Scientist: The target is ABM domain-containing protein, from Alphaproteobacteria, and the binder is a nanobody.

Target sequence: MEASNVVRFRVKAGHEDEFIRLHEDARTEEWPGLRSAYLVRTGERTFCFVGEWDSMEALASGRPAMIAELDRFRGILEDLGGGLGVTDPVSGEIVLRLRSRAGQDMRAMA

Starting nanobody, our first baseline: QVQLVESGGGLVQPGRSLRLSCAASGYTISRAWTAWYRQAPGKQRELVASINGDGSTYYADSVKGRFTISRDNGKNTVYLQMNSLKPEDTAVYYCNVPGIDYWGQGTQVTVSS

Co-folded model of the target and the binder:
Amino acid sequence: MEASNVVRFRVKAGHEDEFIRLHEDARTEEWPGLRSAYLVRTGERTFCFVGEWDSMEALASGRPAMIAELDRFRGILEDLGGGLGVTDPVSGEIVLRLRSRAGQDMRAMA
Amino acid sequence: QVQLVESGGGLVQPGRSLRLSCAASGYTISRAWTAWYRQAPGKQRELVASINGDGSTYYADSVKGRFTISRDNGKNTVYLQMNSLKPEDTAVYYCNVPGIDYWGQGTQVTVSS
Repeated sequence: MEASNVVRFRVKAGHEDEFIRLHEDARTEEWPGLRSAYLVRTGERTFCFVGEWDSMEALASGRPAMIAELDRFRGILEDLGGGLGVTDPVSGEIVLRLRSRAGQDMRAMA
Repeated sequence: QVQLVESGGGLVQPGRSLRLSCAASGYTISRAWTAWYRQAPGKQRELVASINGDGSTYYADSVKGRFTISRDNGKNTVYLQMNSLKPEDTAVYYCNVPGIDYWGQGTQVTVSS
């Protein structure tokens, strides 16, 4: 079963471009089982990382690498409050893949 | 806030057993995945076992058949039962959940004759 993780961030003022560059410079192509990943801007200083993985096992196996990468830029993140610290991570199995124009093309190829 | 406390490590002879505990507070483990990792000296931290919210489990090949991950929802605790321990199992063991993206102190397991 494929899996996904999503992490919310708030970046300290003036560090937004640095935050994006740090993600661009990360060697995420070396993370086994990572199918795709992108960084979404959700506001002036707020972002979401979104990753898709081959399985929950691949996602769980990737946690050490993801946390090591996070450790490199915790210093430019703000505390999100409410006991969250500097990140708000969620993850789980992809239980339904909704149809899209790209998904229609993939199904036609089968 | 979410807190996880690892415990149950120790020094044991090869072939013996240990039971590790991951006690959670501020987080309900019954509907979320939990995983155990280990880090031996000079090696990268690696996944050992995981249990999903639906109760399904995964084990690394090196521990399959010897280790069992389980969950006690009443105690909000995940366990790793480690049987037939080998010197190669010597490591610091850590648990982790979706709501935590840092490592705790872990619990040391040493298997030595």

Colleague: The effects we discuss, like the structures, are computed: a structure prediction model's score for the interface decides each label, not an assay.

Scientist: Round one swaps two neighbours in CDR3, D101S and Y102P. Does the double variant bind the target more or less avidly than the baseline?

Colleague: Far less avidly, by prediction, so the baseline stays. In it, D101 rests against the target's L70 and P89 and makes a backbone H-bond to R74, while Y102 only grazes I67 and R74. The model can't place the variant reliably, so its new contacts are unreadable. Serine does remove a negative charge that sat near R74, which may contribute, but the two swaps aren't separated.

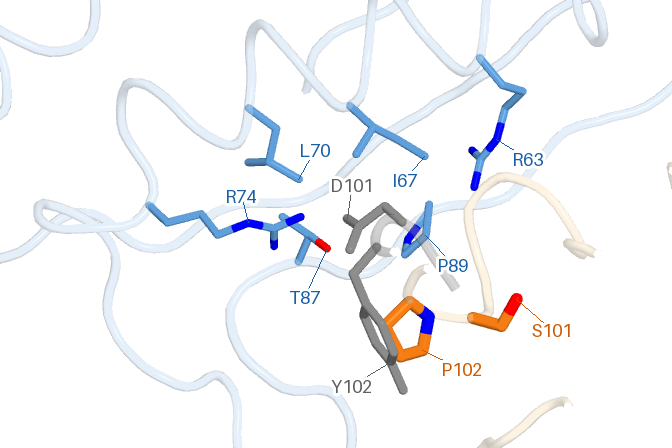
D101S and Y102P laid onto the earlier design's pose, with old side chains gray, new ones orange, and target residues R63, I67, L70, R74, T87 and P89 blue. Throughout, dashed lines are the polar contacts of just the one model drawn; the discussion ignores those that don't recur across predictions.

Scientist: Next is a wider change to CDR3: N96L, G99N, I100Y and D101G together. True or false: this set would boost the binder's affinity for the target?

Colleague: False; predicted affinity drops sharply, and the baseline holds. Before the swaps, N96 H-bonds to the target's R63, I100 makes a backbone H-bond to that same arginine, D101 reaches L70, P89 and R74, and G99 lies lightly near P89. Afterwards there is no trustworthy pose to compare. Leucine can't replace the polar side chain of N96, which is one plausible loss among four swaps.

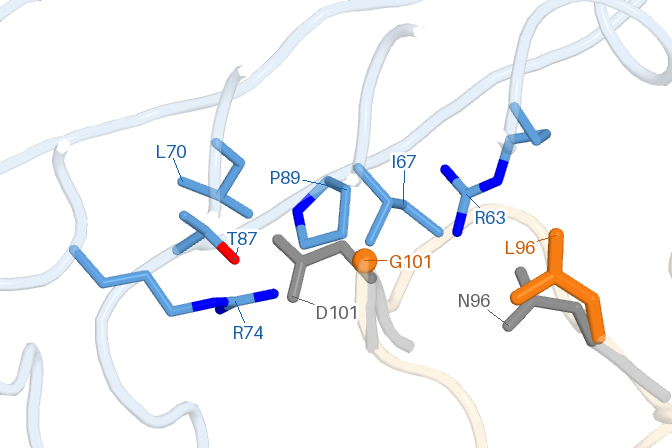
D101G and N96L laid onto the earlier design's pose, with target residues R63, I67, L70, R74, T87 and P89.

Scientist: Now a single swap in CDR2, Y58A. How is the thermodynamic favourability of binding affected?

Colleague: It is predicted to go down, and by a lot, so Y58 stays. This tyrosine lies against the target's E57. Alanine keeps almost none of that side chain, and the model no longer settles on a dependable arrangement. As this is the only swap, the loss belongs to position 58, probably because the large aromatic side chain is gone.

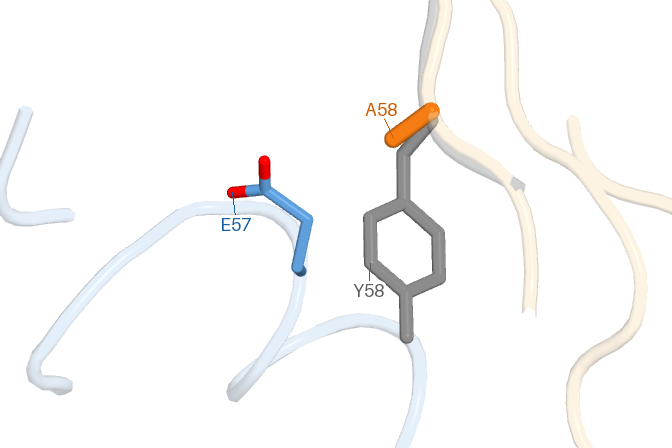
Y58A laid onto the earlier design's pose, with target residue E57.

Scientist: The fourth round combines W33G in CDR1 with N96W, P98S and G99R in CDR3. Does that damage the interface between binder and target?

Colleague: Yes, binding is predicted to suffer badly, and the baseline is kept. W33 covers the target's M56, L59 and R63 and H-bonds to S91; N96 H-bonds to R63; P98 and G99 make only light contact around P89. None of the replacements can be placed with confidence. Glycine has no side chain to cover what tryptophan covered, and R99 adds positive charge to a site that already holds R63. Either could hurt, but the round can't say which does.

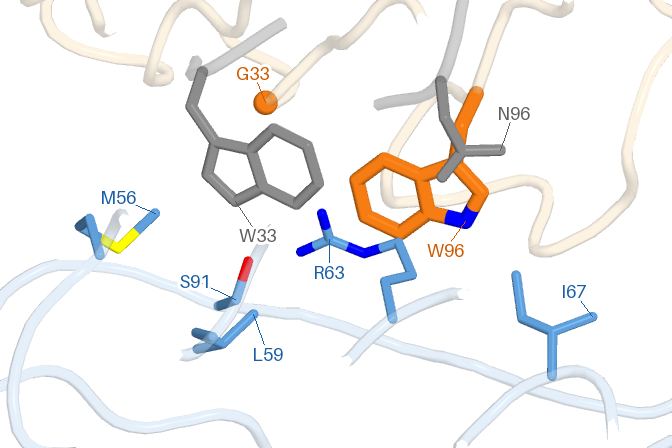
W33G and N96W, with target residues M56, L59, R63, I67 and S91.

Scientist: P98E is on its own, in CDR3. Is the variant expected to bind more avidly, less avidly or equally?

Colleague: Equally avidly, as far as the model can tell, so P98 remains in the baseline. The proline lightly brushes R63, P89, V90 and S91 on the target. The glutamate sits against S91 and H-bonds to its backbone. A polar side chain evidently suits this spot, yet the new bond brings no predicted gain, and the contacts don't explain why.

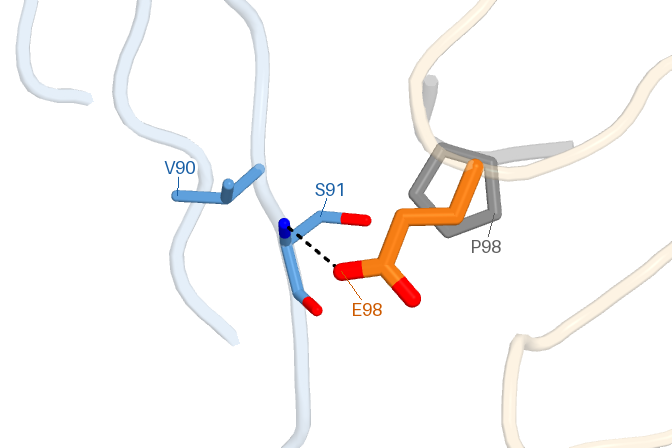
P98E, with target residues V90 and S91.

Scientist: Then Y58P in CDR2 together with G99A in CDR3. True or false: the pair would raise affinity?

Colleague: False; affinity is predicted to fall steeply, and neither swap is kept. Y58 again gives up its place against the target's E57, and G99 had only a faint contact with P89. The modelled complex is too uncertain to show what replaces them. Proline, like alanine in round three, lacks an aromatic ring, so the loss at 58 is a likely contributor, though G99A isn't cleared.

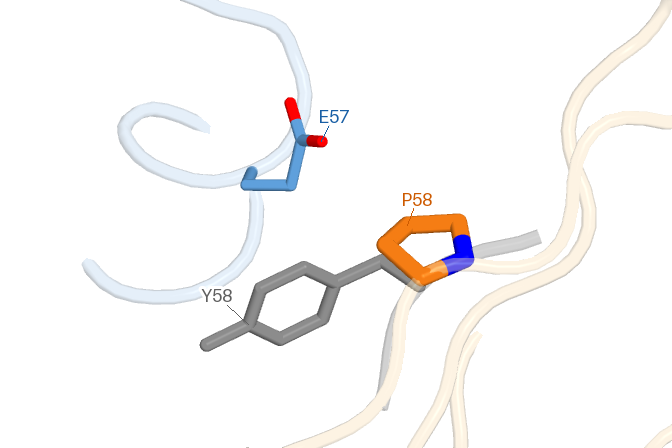
Y58P laid onto the earlier design's pose, with target residue E57.

Scientist: Two adjacent CDR3 positions get bulkier side chains: G99L and I100W. What happens to the favourability of binding?

Colleague: It goes down heavily in the prediction, and the baseline is unchanged. G99 sits lightly by the target's P89, and I100 contributes a backbone H-bond to R63. With both swaps the model offers no firm pose. Two large hydrophobic side chains may be more than this stretch of loop can accommodate, but that is a guess, and the round doesn't divide the blame.

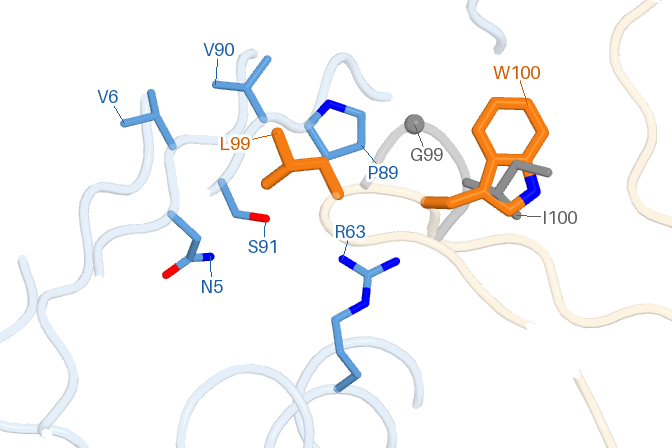
G99L and I100W laid onto the earlier design's pose, with target residues N5, V6, R63, P89, V90 and S91.

Scientist: P98E returns, now paired with Y102H, also in CDR3. Would this pair damage the interface?

Colleague: No, it is predicted to improve binding, and both swaps enter the baseline. E98 now lies against V90 and S91 and H-bonds to both the backbone and the side chain of S91. H102 touches I67 and R74 as faintly as Y102 did. There are costs: V97 loses its backbone H-bond to R63, and D101 leaves P89. P98E alone was level, so the pairing matters, but the contacts at 102 don't show how.

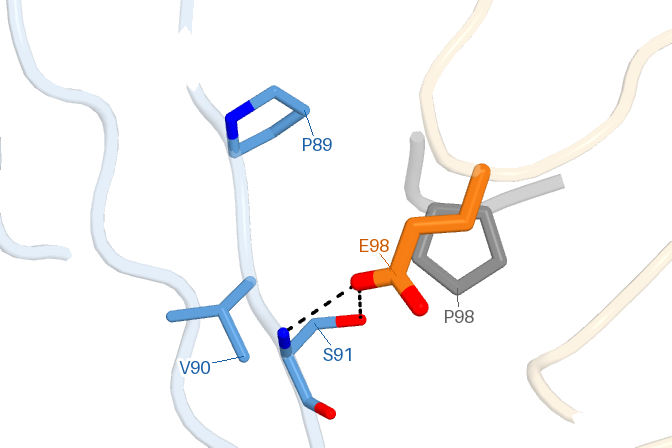
P98E, with target residues P89, V90 and S91.

Scientist: On that new baseline, I100P in CDR3. Does it bind more or less avidly?

Colleague: Less avidly, by prediction, so I100 stays. The backbone H-bond at position 100 moves from the target's R63 to R74. D101 trades its salt bridge with R74 for one with R63, and E98 gains contact with R63 and P89, while the framework residues R45 and L47 lose touch with P64 and S61. Proline is rigid, so it may force the loop to resettle, and the new contacts don't make up for it.

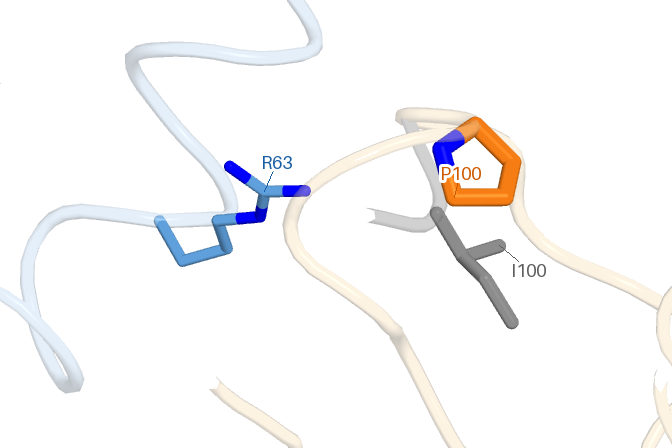
I100P, with target residue R63.

Scientist: Position 102 again, with H102K. True or false: it would boost the binder's affinity?

Colleague: False; predicted affinity stays about level, and H102 is retained. The histidine barely reaches I67 and R74. The lysine lies against R74, but both carry positive charge. Added contact and charge repulsion may roughly cancel out.

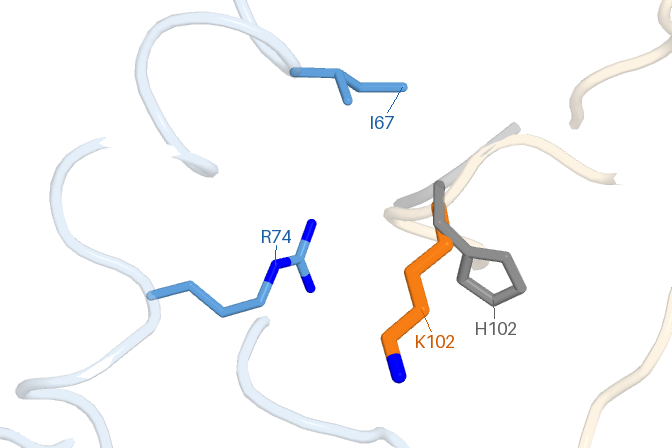
H102K, with target residues I67 and R74.

Scientist: A four-part round: W33M in CDR1, with G99S, D101W and H102Y in CDR3. How does binding favourability respond?

Colleague: It goes down in the prediction, though less drastically than in the worst rounds, and nothing is carried over. M33 still covers M56 and R63 and adds A60, but loses L59 and the H-bond to S91. S99 gains contact with P89, and Y102 is as marginal as H102. W101 spreads over V7, R63, M66, I67, L70 and T87, yet gives up the aspartate's salt bridge with R74. Losing that charge pairing may outweigh the extra surface, but with four swaps this is only an inference.

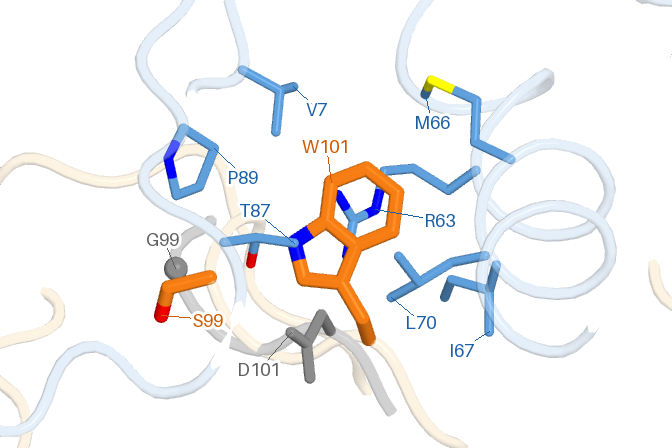
D101W and G99S, with target residues V7, R63, M66, I67, L70, T87 and P89.

Scientist: One swap in CDR2, S50F. Does it harm the interface?

Colleague: No, binding is predicted to benefit, and F50 joins the baseline. S50 has no lasting contact with the target, whereas F50 sits against M56 and A60. E98 also regains P89. Since this swap stands alone, the gain is its own, and the likely reason is a large hydrophobic side chain meeting hydrophobic neighbours.

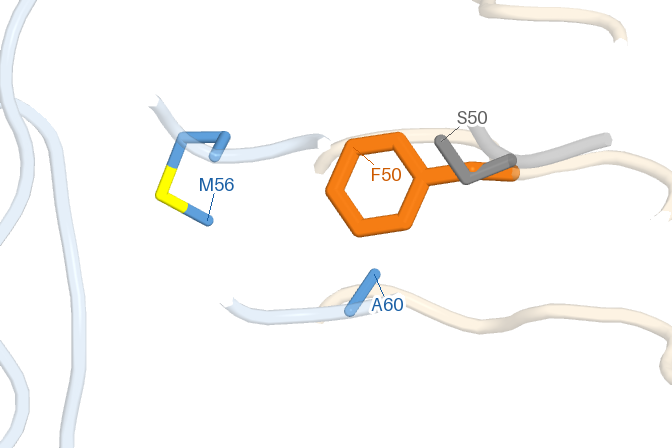
S50F, with target residues M56 and A60.

Scientist: With F50 in place, the next set is G26Y in CDR1, Y58Q in CDR2, and E98K and D101E in CDR3. More avid or less?

Colleague: Much less avid, according to the model, so the baseline stands. Residue 26 touches nothing before or after, and Q58 keeps contact with E57. K98 holds the H-bond to the backbone of S91 but loses the one to its side chain, along with its contact with P89, V90 and S91. E101 pairs with R63 instead of R74. Reversing the charge at 98, close to R63, is one plausible harm, but no single swap can be blamed.

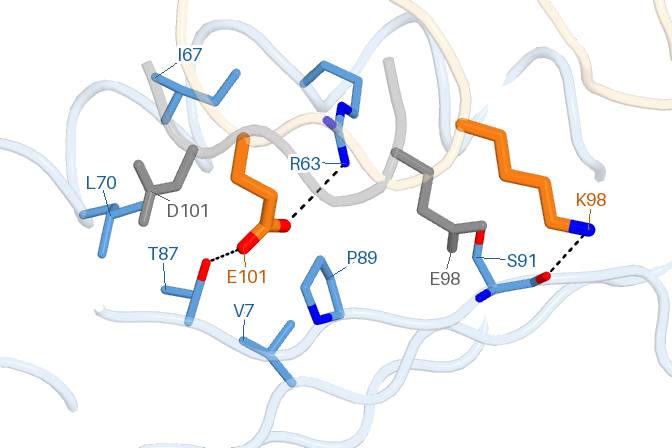
D101E and E98K, with target residues V7, R63, I67, L70, T87, P89 and S91.

Scientist: Y58D in CDR2 comes with I100R in CDR3. True or false: affinity goes up?

Colleague: False; it is predicted to go down by a wide margin, and both original residues stay. D58 remains beside the target's E57, but now two negative charges face each other, which probably hurts. R100 leans on P89 and loses the backbone H-bond to R63, while E98 drops its contacts with P89 and V90 and its H-bond to the backbone of S91. The two swaps can't be weighed separately.

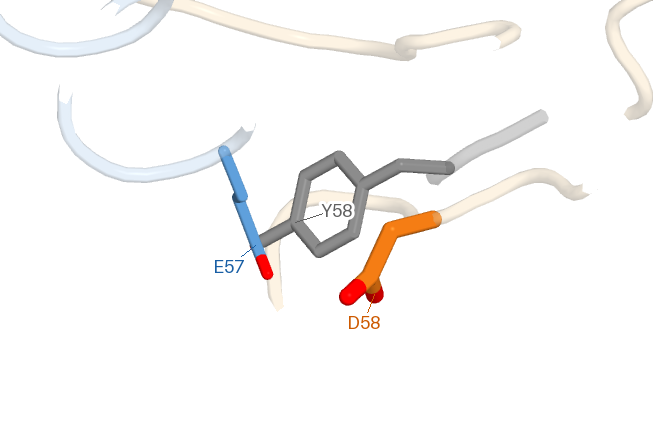
Y58D, with target residue E57.

Scientist: Y27Q in CDR1, by itself. What does it do to the favourability of binding?

Colleague: Next to nothing, by prediction, so Y27 stays. Neither the tyrosine nor the glutamine has a steady contact with the target, which fits a level result. E98 does lose its contact with P89 and V90 in this model, without any clear predicted penalty.

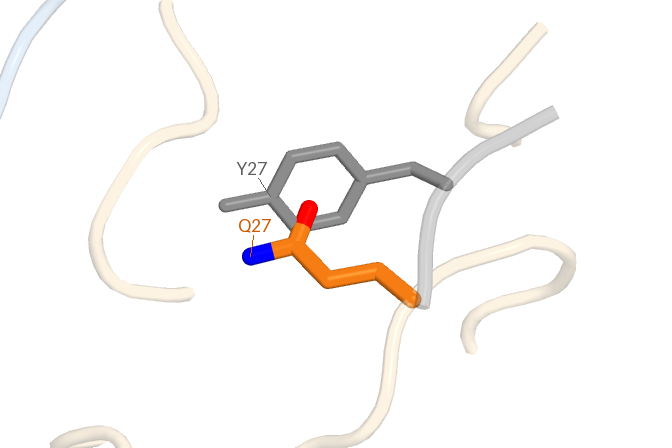
Y27Q, with no target residue close enough to be drawn.

Scientist: Two CDR2 swaps together, N52R and Y58F. Is the interface damaged?

Colleague: No, binding is predicted to hold about level, and the baseline doesn't move. N52 only skims M56, while R52 forms a salt bridge with the target's E93. F58 stays against E57, as Y58 did, and F50 reaches E57 too, though Y37 loses R63. Keeping an aromatic ring at 58 may be why this round avoids the large losses seen there before, but a benefit from R52 could be hiding a small cost.

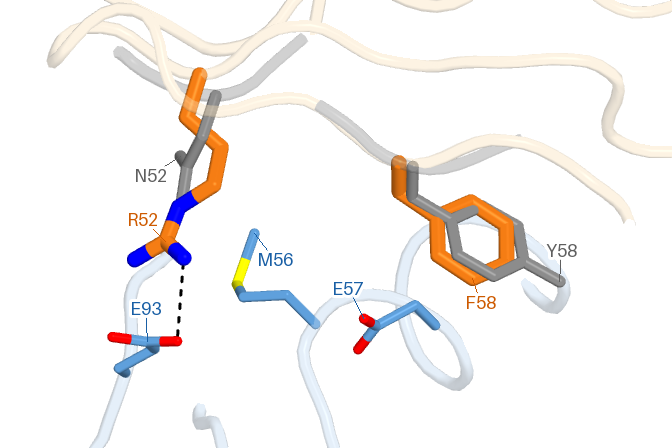
N52R and Y58F, with target residues M56, E57 and E93.

Scientist: W33L in CDR1, F50Y and G53V in CDR2, and G99F in CDR3, all at once. Does this variant bind more or less avidly than the baseline?

Colleague: More avidly, by prediction, so all four swaps are adopted. L33 keeps only a slight contact with M56, giving up L59, R63 and the H-bond to S91. Y50 still covers M56 and A60, and adds E57 with an H-bond to its backbone. F99 settles against P89, V53 touches nothing steadily, and E98 loses its contact with S91 but not its H-bonds there. The polar group that tyrosine adds to the ring may help, but the round doesn't isolate it.

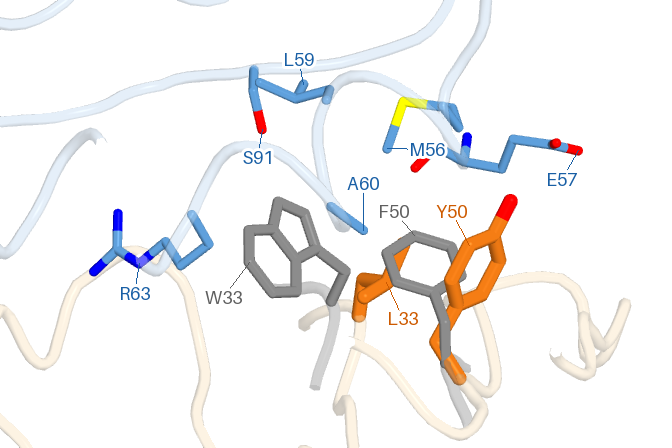
F50Y and W33L, with target residues M56, E57, L59, A60, R63 and S91.

Scientist: Which design stands at the end?

Colleague: That last one. It differs from the start by W33L, S50Y, G53V, P98E, G99F and Y102H, and is predicted to bind far better than the starting nanobody.

Final nanobody: QVQLVESGGGLVQPGRSLRLSCAASGYTISRALTAWYRQAPGKQRELVAYINVDGSTYYADSVKGRFTISRDNGKNTVYLQMNSLKPEDTAVYYCNVEFIDHWGQGTQVTVSS

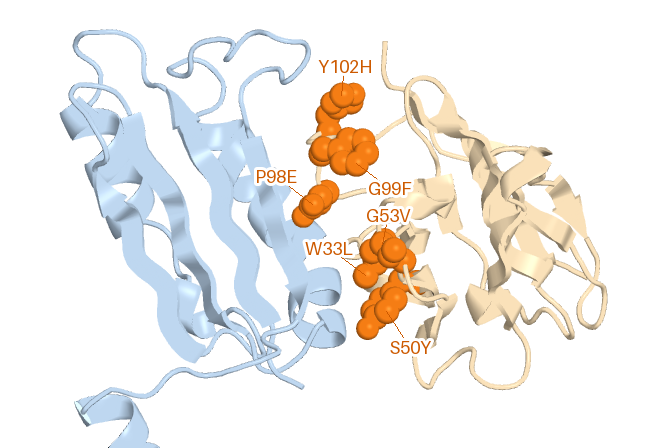
The whole final complex, target pale blue and binder pale orange, with the side chains that differ from the start as orange spheres.

Scientist: So what does this target want from a binder?

Colleague: The predictions favor a binder that covers the helix residues M56, E57, A60, R63 and P64 and also reaches the strand residues P89, V90 and S91.

In CDR2, position 50 wants a large aromatic side chain: S50F helps alone, and tyrosine is in the best design, though F50Y was never tested by itself. Position 58 also seems to need an aromatic ring against E57. Alanine alone is very costly there, proline, glutamine and aspartate all appear in rounds with large losses, and phenylalanine comes through level alongside N52R.

In CDR3, glutamate at 98 suits S91, although its predicted gain appears only with Y102H. Keep D101, which pairs with R74, and I100, whose backbone bonds to R63: no replacement at either is predicted to help, though only I100P was tried alone. N96 also looks worth keeping for its H-bond to R63, but its swaps always came in groups.

Some positions stay open. W33 can evidently be given up in the right company, since leucine sits in the best design, while glycine and methionine appear in losing sets. At 99, phenylalanine is in the winning combination, but alanine, leucine, serine, asparagine and arginine all come in losing ones, so neither position has a firm rule.

What to avoid is clearer: a small side chain at 58, a negative charge facing E57, and proline at 100. Be wary, too, of positive charge near R63 and R74. H102K gains nothing in the predictions, and the sets containing G99R, E98K or I100R all do far worse, though none of those three was tested alone.